The target is UPF0102 protein COV49_04180, from the Patescibacteria group.

Target sequence: MNYRQKVGKFGETLARDYLRRHGYEIIKTNLKVSYKEIDIIACRGRFVVFIEVKTRTSSAYGSADENLDSKKIDNLKKALNHYFYLNDNKLFNQEIDLNYVRIDLIAVDINRRKKIAKIKHYKDVAW

Starting antibody Fv, with the heavy chain (HC) and light chain (LC) each numbered sequentially: VH: QITLKESGPTLVKPTQTLTLTCTVSGFSLSEHYIHWIRQPPGKALEWLGVIGRLGDTHYNAAFMSRLTITKDNSKNQVVLTMNNMDPVDTATYYCARVDDGTRTIAYWGQGTLVTVSS VL: DIQMTQSPSSLSASVGDRVTITCKASQDILVFLAWYQQKPGKAPKLLIYDASRRATGVPDRFSGSGYGTDFTFTISSLQPEDIATYFCQQQWSVPPTFGQGTKLEIK

Folding the sequences together gives this model.
């Protein structure tokens, strides 16, 4: 496992902890959908939330948040639409009301100099 | 019963800004996306953009420099603003909503024809 | 953007005839294609989604098929109220894009 994979896994751990503190229940991690892997699947209230985690480290002091690639978001939407088409709108053998399916981004900026992590949660980033 | 209705001016001069309002009923804007789509006379429909449940917006790249979509959930209103209108922007403008079971646009307003001319 | 090309651009048929309209996508869109009916002065009405699935309340005479780039819309027995323009629409890639339409008239 290379350095970028280790940093990504740490970022995902921070994102899961953040989600739990904010009332989300983690349902699954690293779900393979077609050729794409979804980092976190969680629920809160009546929403099932598919979460992509983006992590950066202190050597590139900046924001993980502002370069939302509309093509990456579109590709994630496509993968989920294909998944629900193939599975008759079921997730884990349960029917899903697609009105309450949501895609979120969690940006994790790790600042090694200050020994802190900044987390921004962007809700409902795909339409 | 789900309804959408577009309102605003029907005649706009070149270079002016178009403002259209979509008034909705039968559902909450906090739970559904609203799309804007136009149809030039005799031509194909063109998707303009969408505003999401949390107020996030996504625009067709061809229009994004001139286009702003906003909403007020408490008024059940979504507002399209399009700057620097040109005669080629003459079209019927629709607001629309997806049917959540199909994720396909299924609920349309009646449309409003906007003519851009001197 | 994905281009959607319909054939024919116009069509005249008799009541009771089988009518076929085709739609070709410039890229593979799998099954993510819809068909709409639009009557003069009215908004489009969704008939078919996911290439072959009828929307709620759509009569059985309307059907669709296809996968990838080539799609077909069929009216099995044309009725007088089916006079309209028919459009395909892809929803695989952003922006969603529409065919130019096929105007259907009764002889």
């Amino acid at each position: 496992m290379n350095y970028r994979q280790k940093v990504g896994k740490f970022g995902e751990t921070l994102a899961r902890d953040y989600l739990r503190r904010h009332g989300y229940e983690i349902i699954k991690t690293n779900l393979k959908v077609s050729y794409k892997e979804i980092d976190i699947i969680a629920c809160r209230g009546r929403f099932v939330v598919f979460i992509e985690v983006k992590t950066r480290t202190s050597s590139a002091y900046g924001s993980a948040d502002e370069n939302l690639d509309s093509k990456k978001i579109d590709n994630l939407k496509k993968a989920l639409n294909h998944y629900f088409y193939l599975n008759d709108n079921k997730l884990f053998n349960q029917e899903i009301d697609l009105n309450y399916v949501r895609i979120d981004l969690i940006a994790v900026d790790i600042n090694r100099r200050k020994k802190i992590a900044k987390i921004k949660h962007y809700k409902d980033v795909a339409w | 019963q789900i309804t959408l209705k577009e309102s605003g001016p029907t005649l706009v001069k070149p270079t002016q800004t178009l403002t259209l309002t979509c008034t909705v009923s039968g559902f909450s804007l906090s739970e559904h996306y609203i799309h804007w789509i136009r149809q030039p006379p005799g031509k194909a429909l063109e998707w303009l953009g969408v505003i999401g449940r949390l107020g996030d917006t996504h625009y067709n790249a061809a229009f994004m420099s001139r286009l702003t979509i906003t909403k007020d959930n408490s008024k059940n209103q979504v507002v399209l603003t399009m700057n620097n209108m040109d005669p080629v922007d003459t079209a019927t403008y629709y607001c629309a909503r997806v049917d959540d079971g199909t994720r396909t646009i299924a609920y349309w307003g009646q449309g409003t024809l906007v003519t851009v001319s001197s | 953007d994905i281009q959607m090309t319909q054939s024919p651009s116009s069509l005249s048929a008799s009541v009771g005839d089988r009518v076929t309209i085709t739609c070709k996508a410039s890229q593979d869109i799998l099954v993510f294609l819809a068909w709409y009916q639009q009557k003069p002065g009215k908004a489009p009405k969704l008939l078919i989604y996911d290439a072959s699935r009828r929307a709620t309340g759509v009569p059985d005479r309307f059907s669709g098929s296809g996968y990838g780039t080539d799609f077909t819309f069929t009216i099995s027995s044309l009725q007088p109220e089916d006079i309209a323009t028919y459009f395909c629409q892809q929803q695989w890639s952003v922006p969603p894009t529409f065919g130019q339409g096929t105007k259907l008239e009764i002889k």

All structures and outcomes here are computed predictions rather than measurements.

## Round 1: LC Trp92

LC p.Trp92Leu is predicted to weaken binding relative to the starting design. In CDR-L3, the tryptophan lies against Lys78 on a target helix, and with leucine the complex cannot be modelled reliably. A broad indole probably covers the lysine's aliphatic stem better than a small branched side chain does. The tryptophan stays.

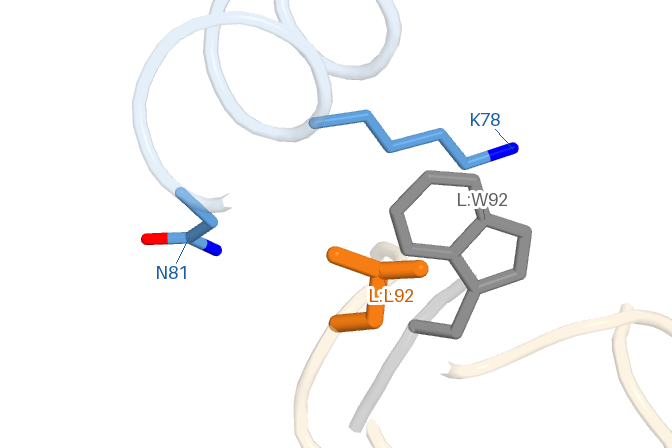
LC p.Trp92Leu beside target Lys78 and Asn81, with the old side chain gray, the new one orange and target residues blue. In every panel, a dashed line is a polar contact in that particular model; the description keeps to bonds found in a majority of the models.

## Round 2: HC Arg103

The predicted effect of HC p.Arg103Tyr on binding is unfavorable. This CDR-H3 arginine rests against target Leu98, whereas the tyrosine variant has no dependable placement. Tyrosine could also pack against leucine, so that contact alone does not explain the result; charge or flexibility may matter. The swap is dropped.

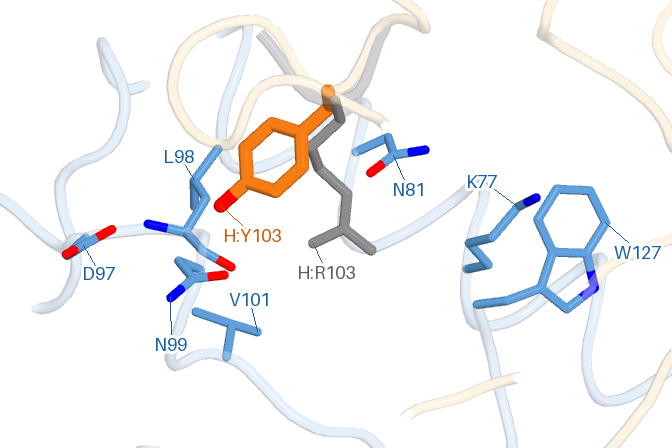
HC p.Arg103Tyr overlaid on the earlier pose, with target residues including Lys77, Asp97, Leu98 and Trp127.

## Round 3: HC Arg53 and LC Arg53

With HC p.Arg53Leu and LC p.Arg53Gly, computed affinity trails that of the start, still the best design so far. The HC arginine, in CDR-H2, forms a salt bridge with target Asp124 and hydrogen bonds to the target backbone at Asn99 and Val101. The LC arginine, in CDR-L2, leans on target Tyr85.

The variant's docking is uncertain. Leucine cannot supply those polar bonds, but the paired swaps prevent assigning blame, and neither is kept.

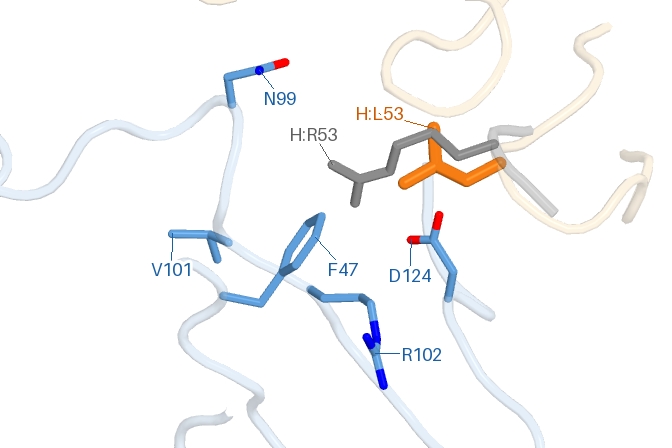
HC p.Arg53Leu overlaid on the earlier pose, near target Phe47, Asn99, Val101, Arg102 and Asp124.

## Round 4: LC Arg53

Given LC p.Arg53Ser, the binder is expected to bind about as well as before. Serine gives up the contact with target Tyr85 and finds no lasting partner, while LC Ser93 gains a hydrogen bond to target Lys78. This arginine seems dispensable here, which hints that the HC swap was the costly one in round 3. The starting design is retained.

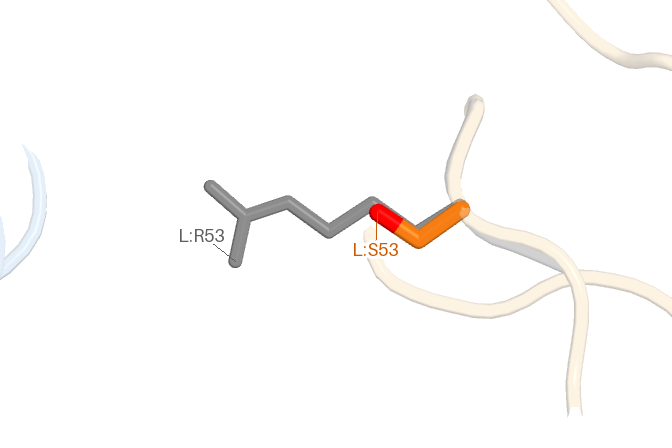
LC p.Arg53Ser with the old binder overlaid on the new pose and no target residue close enough to draw.

## Round 5: LC Val31 and Trp92

For LC p.Val31Lys together with LC p.Trp92Leu, the prediction is that binding worsens. The CDR-L1 valine originally meets target Tyr85 and the tryptophan meets target Lys78; afterward, no trustworthy arrangement emerges. The leucine swap was already unfavorable alone, so this says little about lysine at LC position 31. Both are discarded.

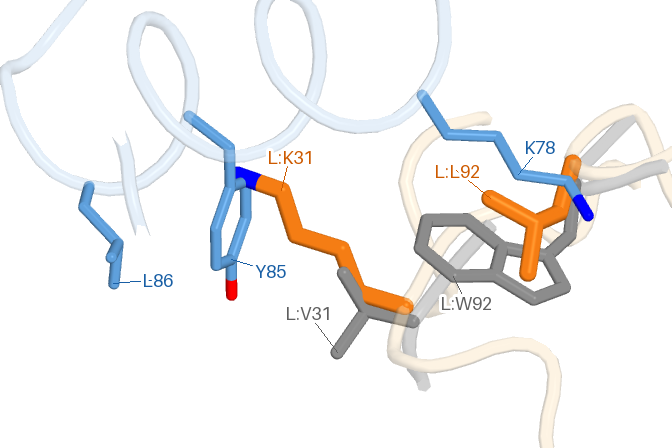
LC p.Trp92Leu and LC p.Val31Lys overlaid on the earlier pose, with target Lys78, Tyr85 and Leu86.

## Round 6: HC Arg103 and LC Val94

According to the structural model, HC p.Arg103Ser with LC p.Val94Arg decreases binding. Beforehand, HC Arg103 touches target Leu98, and the CDR-L3 valine sits against target Asp74 and Trp127. An arginine might pair with that aspartate, but the variant's geometry is too uncertain to tell. Crowding beside the tryptophan or lost CDR-H3 packing could be responsible. Neither swap goes forward.

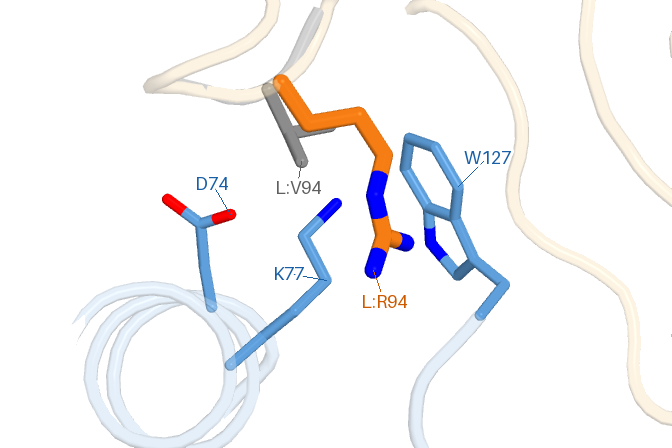
LC p.Val94Arg overlaid on the earlier pose, near target Asp74, Lys77 and Trp127.

## Round 7: HC Arg53

HC p.Arg53Gln weakens predicted binding, and the variant docks unconvincingly. Glutamine can donate hydrogen bonds, but it is shorter than arginine and neutral. Bridging target Asp124 and the backbone of target Asn99 and Val101 apparently takes more than polarity, so arginine remains.

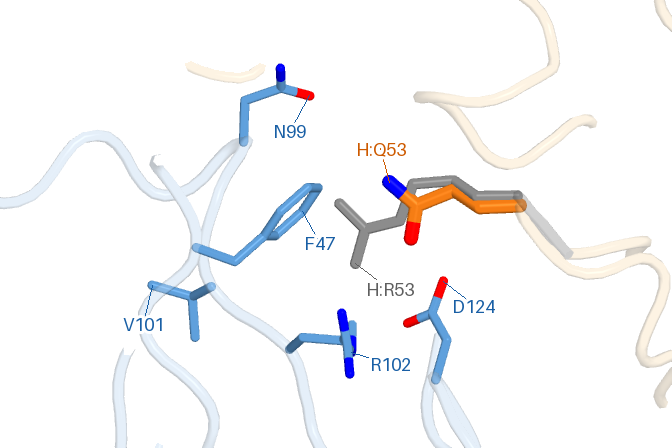
HC p.Arg53Gln overlaid on the earlier pose, with target Phe47, Asn99, Val101, Arg102 and Asp124.

## Round 8: LC Val31

The computed effect of LC p.Val31Ser on binding is unfavorable. Valine offers target Tyr85 a compact nonpolar surface, and the serine variant yields no reliable complex. A small hydroxyl-bearing side chain is presumably a poorer partner for the aromatic ring. The starting design still stands.

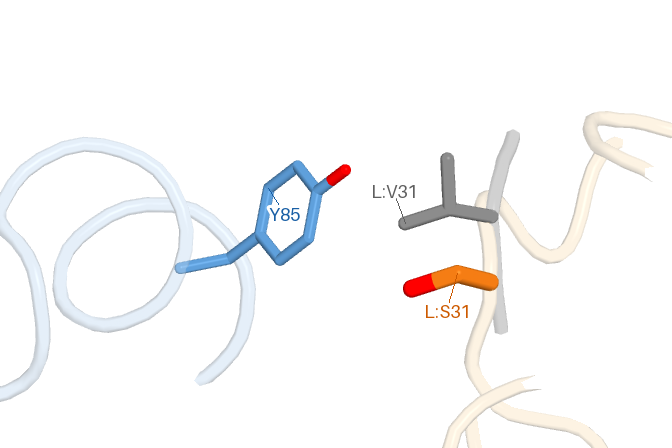
LC p.Val31Ser beside target Tyr85.

## Round 9: HC Thr102

The predicted affinity conferred by HC p.Thr102Phe far exceeds that of the best design so far. The CDR-H3 threonine has no persistent target contact, and phenylalanine only grazes target Leu98, too little to explain the gain directly.

Elsewhere, HC His32 now meets target Asn99 and hydrogen bonds to target Tyr100, and HC Asp99 gains a backbone hydrogen bond with target Asn99. HC Arg103 releases target Leu98, and LC Pro96 releases target Trp127. The ring may help by reseating the surrounding loops. This swap is carried forward.

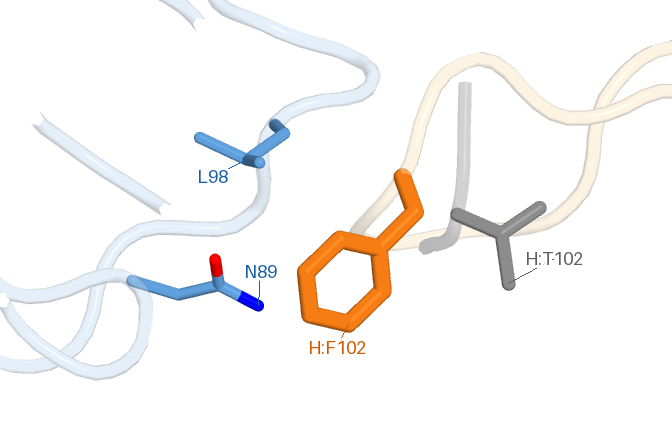
HC p.Thr102Phe near target Asn89 and Leu98.

## Round 10: HC Gly101

If this binder is given HC p.Gly101Asp, it is expected to bind far worse. The CDR-H3 glycine makes a backbone hydrogen bond with target Asn89, while aspartate holds no consistent contact. The recent gains at HC His32 and Asp99 disappear, and added contacts from HC Arg103, LC Trp92 and LC Ser93 evidently do not compensate. The loop may need glycine's conformational freedom or tolerate charge poorly here. Glycine stays.

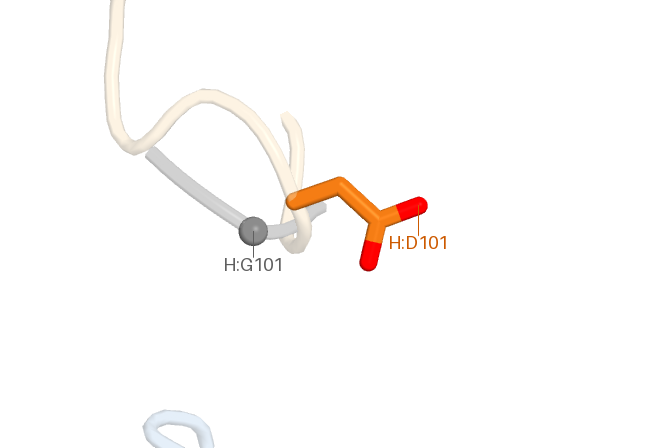
HC p.Gly101Asp with the old binder overlaid on the new pose and no target residue near enough to show.

## Round 11: LC Arg53 and Trp92

When LC p.Arg53Asn is combined with LC p.Trp92Leu, modelled binding worsens sharply. In the best design so far, this arginine lies against target Tyr85, hydrogen bonds to its backbone and pairs with target Asp88, while the tryptophan covers target Lys78. The variant cannot be placed with confidence. Leucine is a suspect from round 1, though the arginine may matter more now than in round 4. Both swaps are rejected.

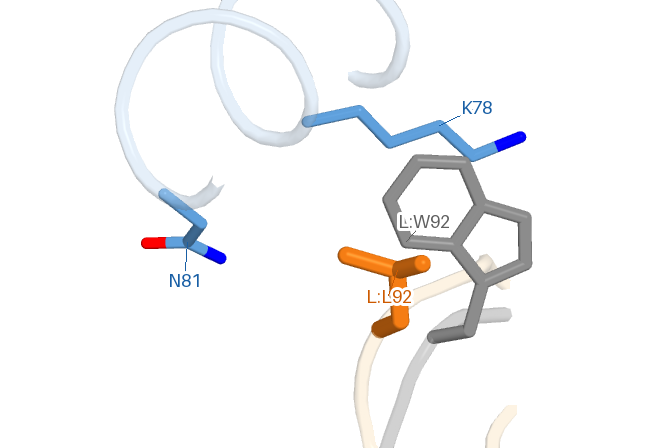
LC p.Trp92Leu with target Lys78 and Asn81.

## Round 12: HC Tyr33 and His58

In the structural model, HC p.Tyr33Met with HC p.His58Val greatly decreases binding. The CDR-H1 tyrosine hydrogen bonds to target Asp124 and the backbone of target Ala126. Both it and the CDR-H2 histidine touch target Trp127, to which the histidine also hydrogen bonds. No credible docking survives the swaps, plausibly because both rings and their polar groups are gone. Their separate costs are unknown, and neither is kept.

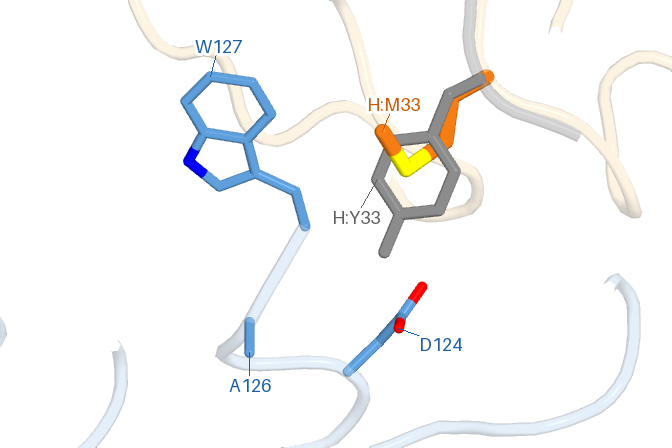
HC p.Tyr33Met overlaid on the earlier pose, beside target Asp124, Ala126 and Trp127.

## Round 13: HC Asp100

HC p.Asp100Gly improves predicted binding. The CDR-H3 aspartate only brushes target Asp97 and Asn99, whereas glycine hydrogen bonds through its backbone to that asparagine. HC Asp99 trades its backbone bond to the same residue for a side-chain one, and HC Gly101 bonds backbone to backbone with target Leu98. Target Tyr100 gains packing from HC His32 but loses a hydrogen bond from HC Glu31.

Removing the side chain probably lets the loop fit closer, and may relieve repulsion from target Asp97. The swap joins HC Phe102.

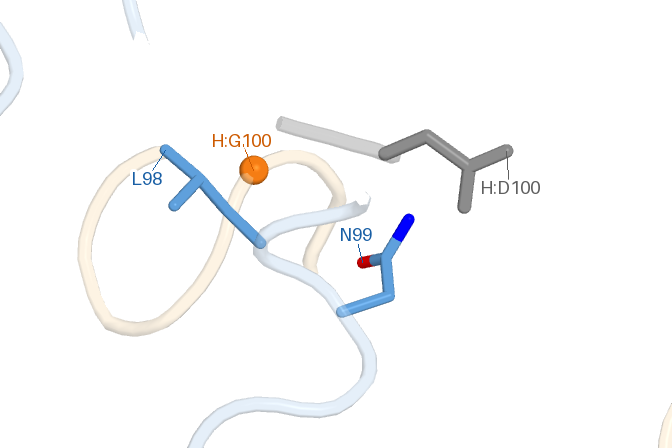
HC p.Asp100Gly with the old binder overlaid on the new pose, near target Leu98 and Asn99.

## Round 14: HC Tyr33 and LC Asp50

The joint effect of HC p.Tyr33Trp and LC p.Asp50Ile on binding is predicted to be favorable. Tryptophan keeps the hydrogen bond to target Asp124, gives up the one to the target backbone, and spreads across target Asp124, Ala126 and Trp127. In CDR-L2, isoleucine meets target Tyr85 as aspartate did, but with a nonpolar surface.

HC Val98 gains contact with target Trp127 as HC His58 stops packing there. HC Phe102 leaves target Lys77 and picks up target Phe84 and Tyr85, while HC Gly101 loses its bond to target Leu98. Better hydrophobic coverage is a reasonable explanation, though neither swap can be credited alone. Both are carried forward.

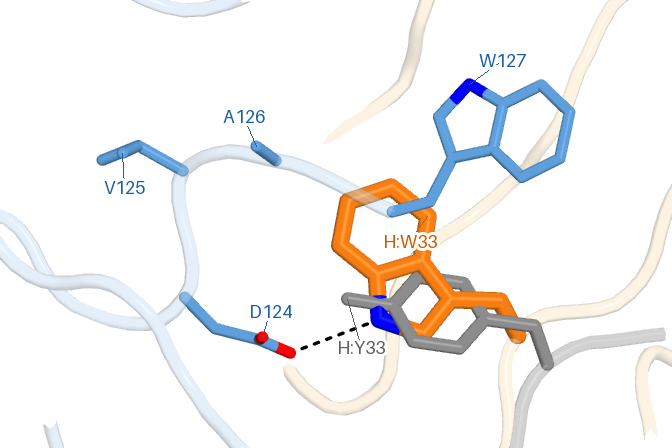
HC p.Tyr33Trp with target Asp124, Val125, Ala126 and Trp127.

## Round 15: HC Phe102 and LC Trp92

With HC p.Phe102Leu and LC p.Trp92Gln, predicted affinity falls below that of the best design so far. Phenylalanine by now nestles among target Asn81, Phe84, Tyr85, Asn89 and Leu98; leucine reaches only Asn81 and Leu98 of these. Glutamine still lies against target Lys78.

Target Trp127 loses packing from HC Val98 and Arg103 but regains HC His58, and LC Phe32 picks up target Tyr85. Reduced aromatic surface at either swapped position could explain the decline, so both rings are retained.

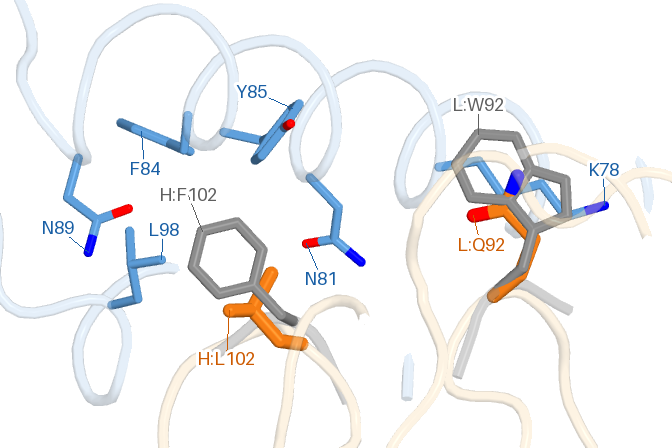
HC p.Phe102Leu and LC p.Trp92Gln with target Lys78, Asn81, Phe84, Tyr85, Asn89 and Leu98.

## Round 16: HC Arg53

Given HC p.Arg53His, the binder is expected to bind less well. Histidine rests against target Lys123 and Asp124 but lacks arginine's salt bridge, its bonds to the target backbone and its contact with target Phe47. HC Trp33 gains target Val125, yet HC Glu31 loses its salt bridge to target Arg46, and HC His32 leaves target Asn99. Arginine may therefore help seat CDR-H1 as well, and it stays.

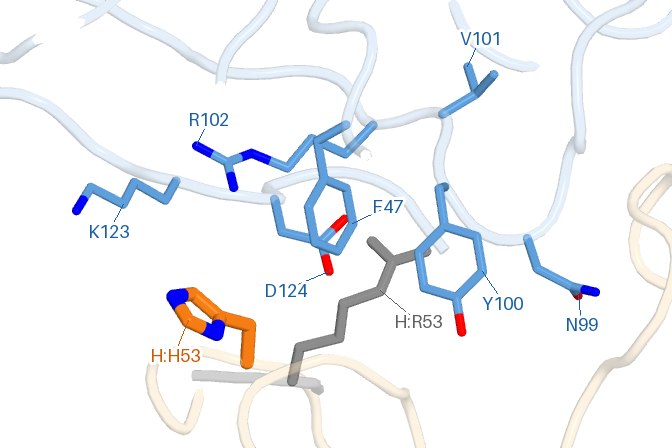
HC p.Arg53His among target residues including Phe47, Asn99, Val101, Lys123 and Asp124.

## Round 17: HC Arg53 and LC Ser93

For HC p.Arg53Asp with LC p.Ser93Gln, the prediction is that binding worsens greatly. Aspartate pairs with target Lys123 in place of arginine's network around target Asp124. In CDR-L3, serine's hydrogen bond to target Lys78 gives way to a glancing contact with target Lys77.

The binder shifts, gaining contacts with target Asn99 while HC Glu31 loses target Arg46, Phe47 and Tyr100. Charge reversal beside target Asp124 is a likely cause, although this pair does not isolate it. Neither swap is adopted.

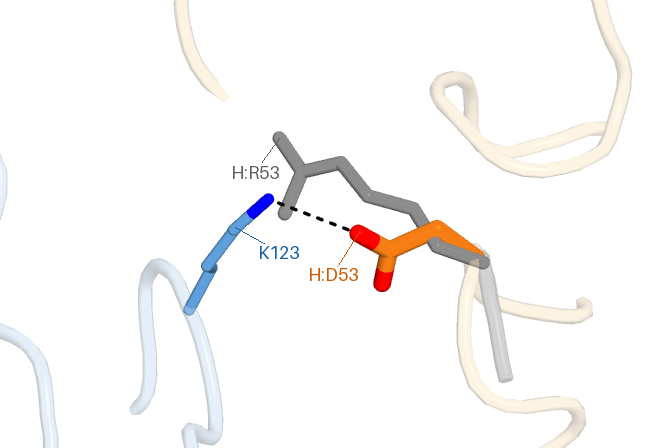
HC p.Arg53Asp with the old binder overlaid on the new pose, beside target Lys123.

## What the predictions favor

The best design overall comes from round 14 and carries HC p.Tyr33Trp, HC p.Asp100Gly, HC p.Thr102Phe and LC p.Asp50Ile. Its interface is modelled with confidence, and its predicted binding is far better than that of the start.

Final sequence: VH: QITLKESGPTLVKPTQTLTLTCTVSGFSLSEHWIHWIRQPPGKALEWLGVIGRLGDTHYNAAFMSRLTITKDNSKNQVVLTMNNMDPVDTATYYCARVDGGFRTIAYWGQGTLVTVSS VL: DIQMTQSPSSLSASVGDRVTITCKASQDILVFLAWYQQKPGKAPKLLIYIASRRATGVPDRFSGSGYGTDFTFTISSLQPEDIATYFCQQQWSVPPTFGQGTKLEIK

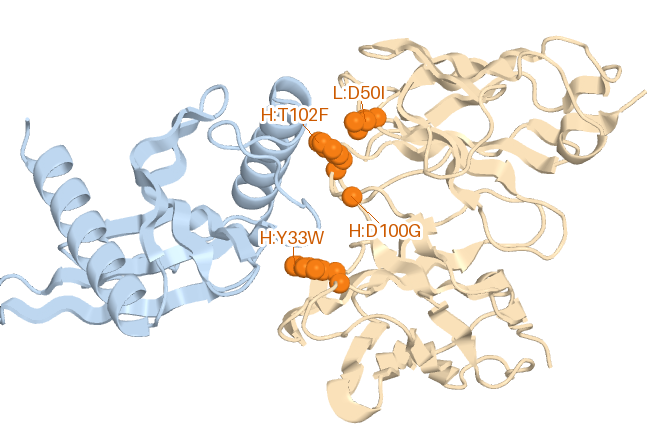
The whole final complex, with the target pale blue, the binder pale orange and side chains that differ from the start as orange spheres.

The predictions favor arginine at HC position 53, linking target Asp124 to the target backbone at Asn99 and Val101. They also favor an aromatic residue at HC position 33, which joins HC His35, Trp47 and Val98 and LC Val94 and Pro96 around target Trp127. CDR-H3 does best with glycines at positions 100 and 101 beside the target loop, phenylalanine at 102 against target Phe84, Tyr85 and Leu98, and arginine at 103, which ends up paired with target Asp74.

Along the target helix, the preference is for LC Trp92 against target Lys78 and nonpolar LC Val31 and Ile50 against target Tyr85, although LC Ile50 and HC Trp33 are supported only as a pair. The models argue against replacing HC Arg53 with shorter neutral or acidic residues, placing aspartate at HC position 100 or 101, putting serine at LC position 31, or shrinking the interface aromatics.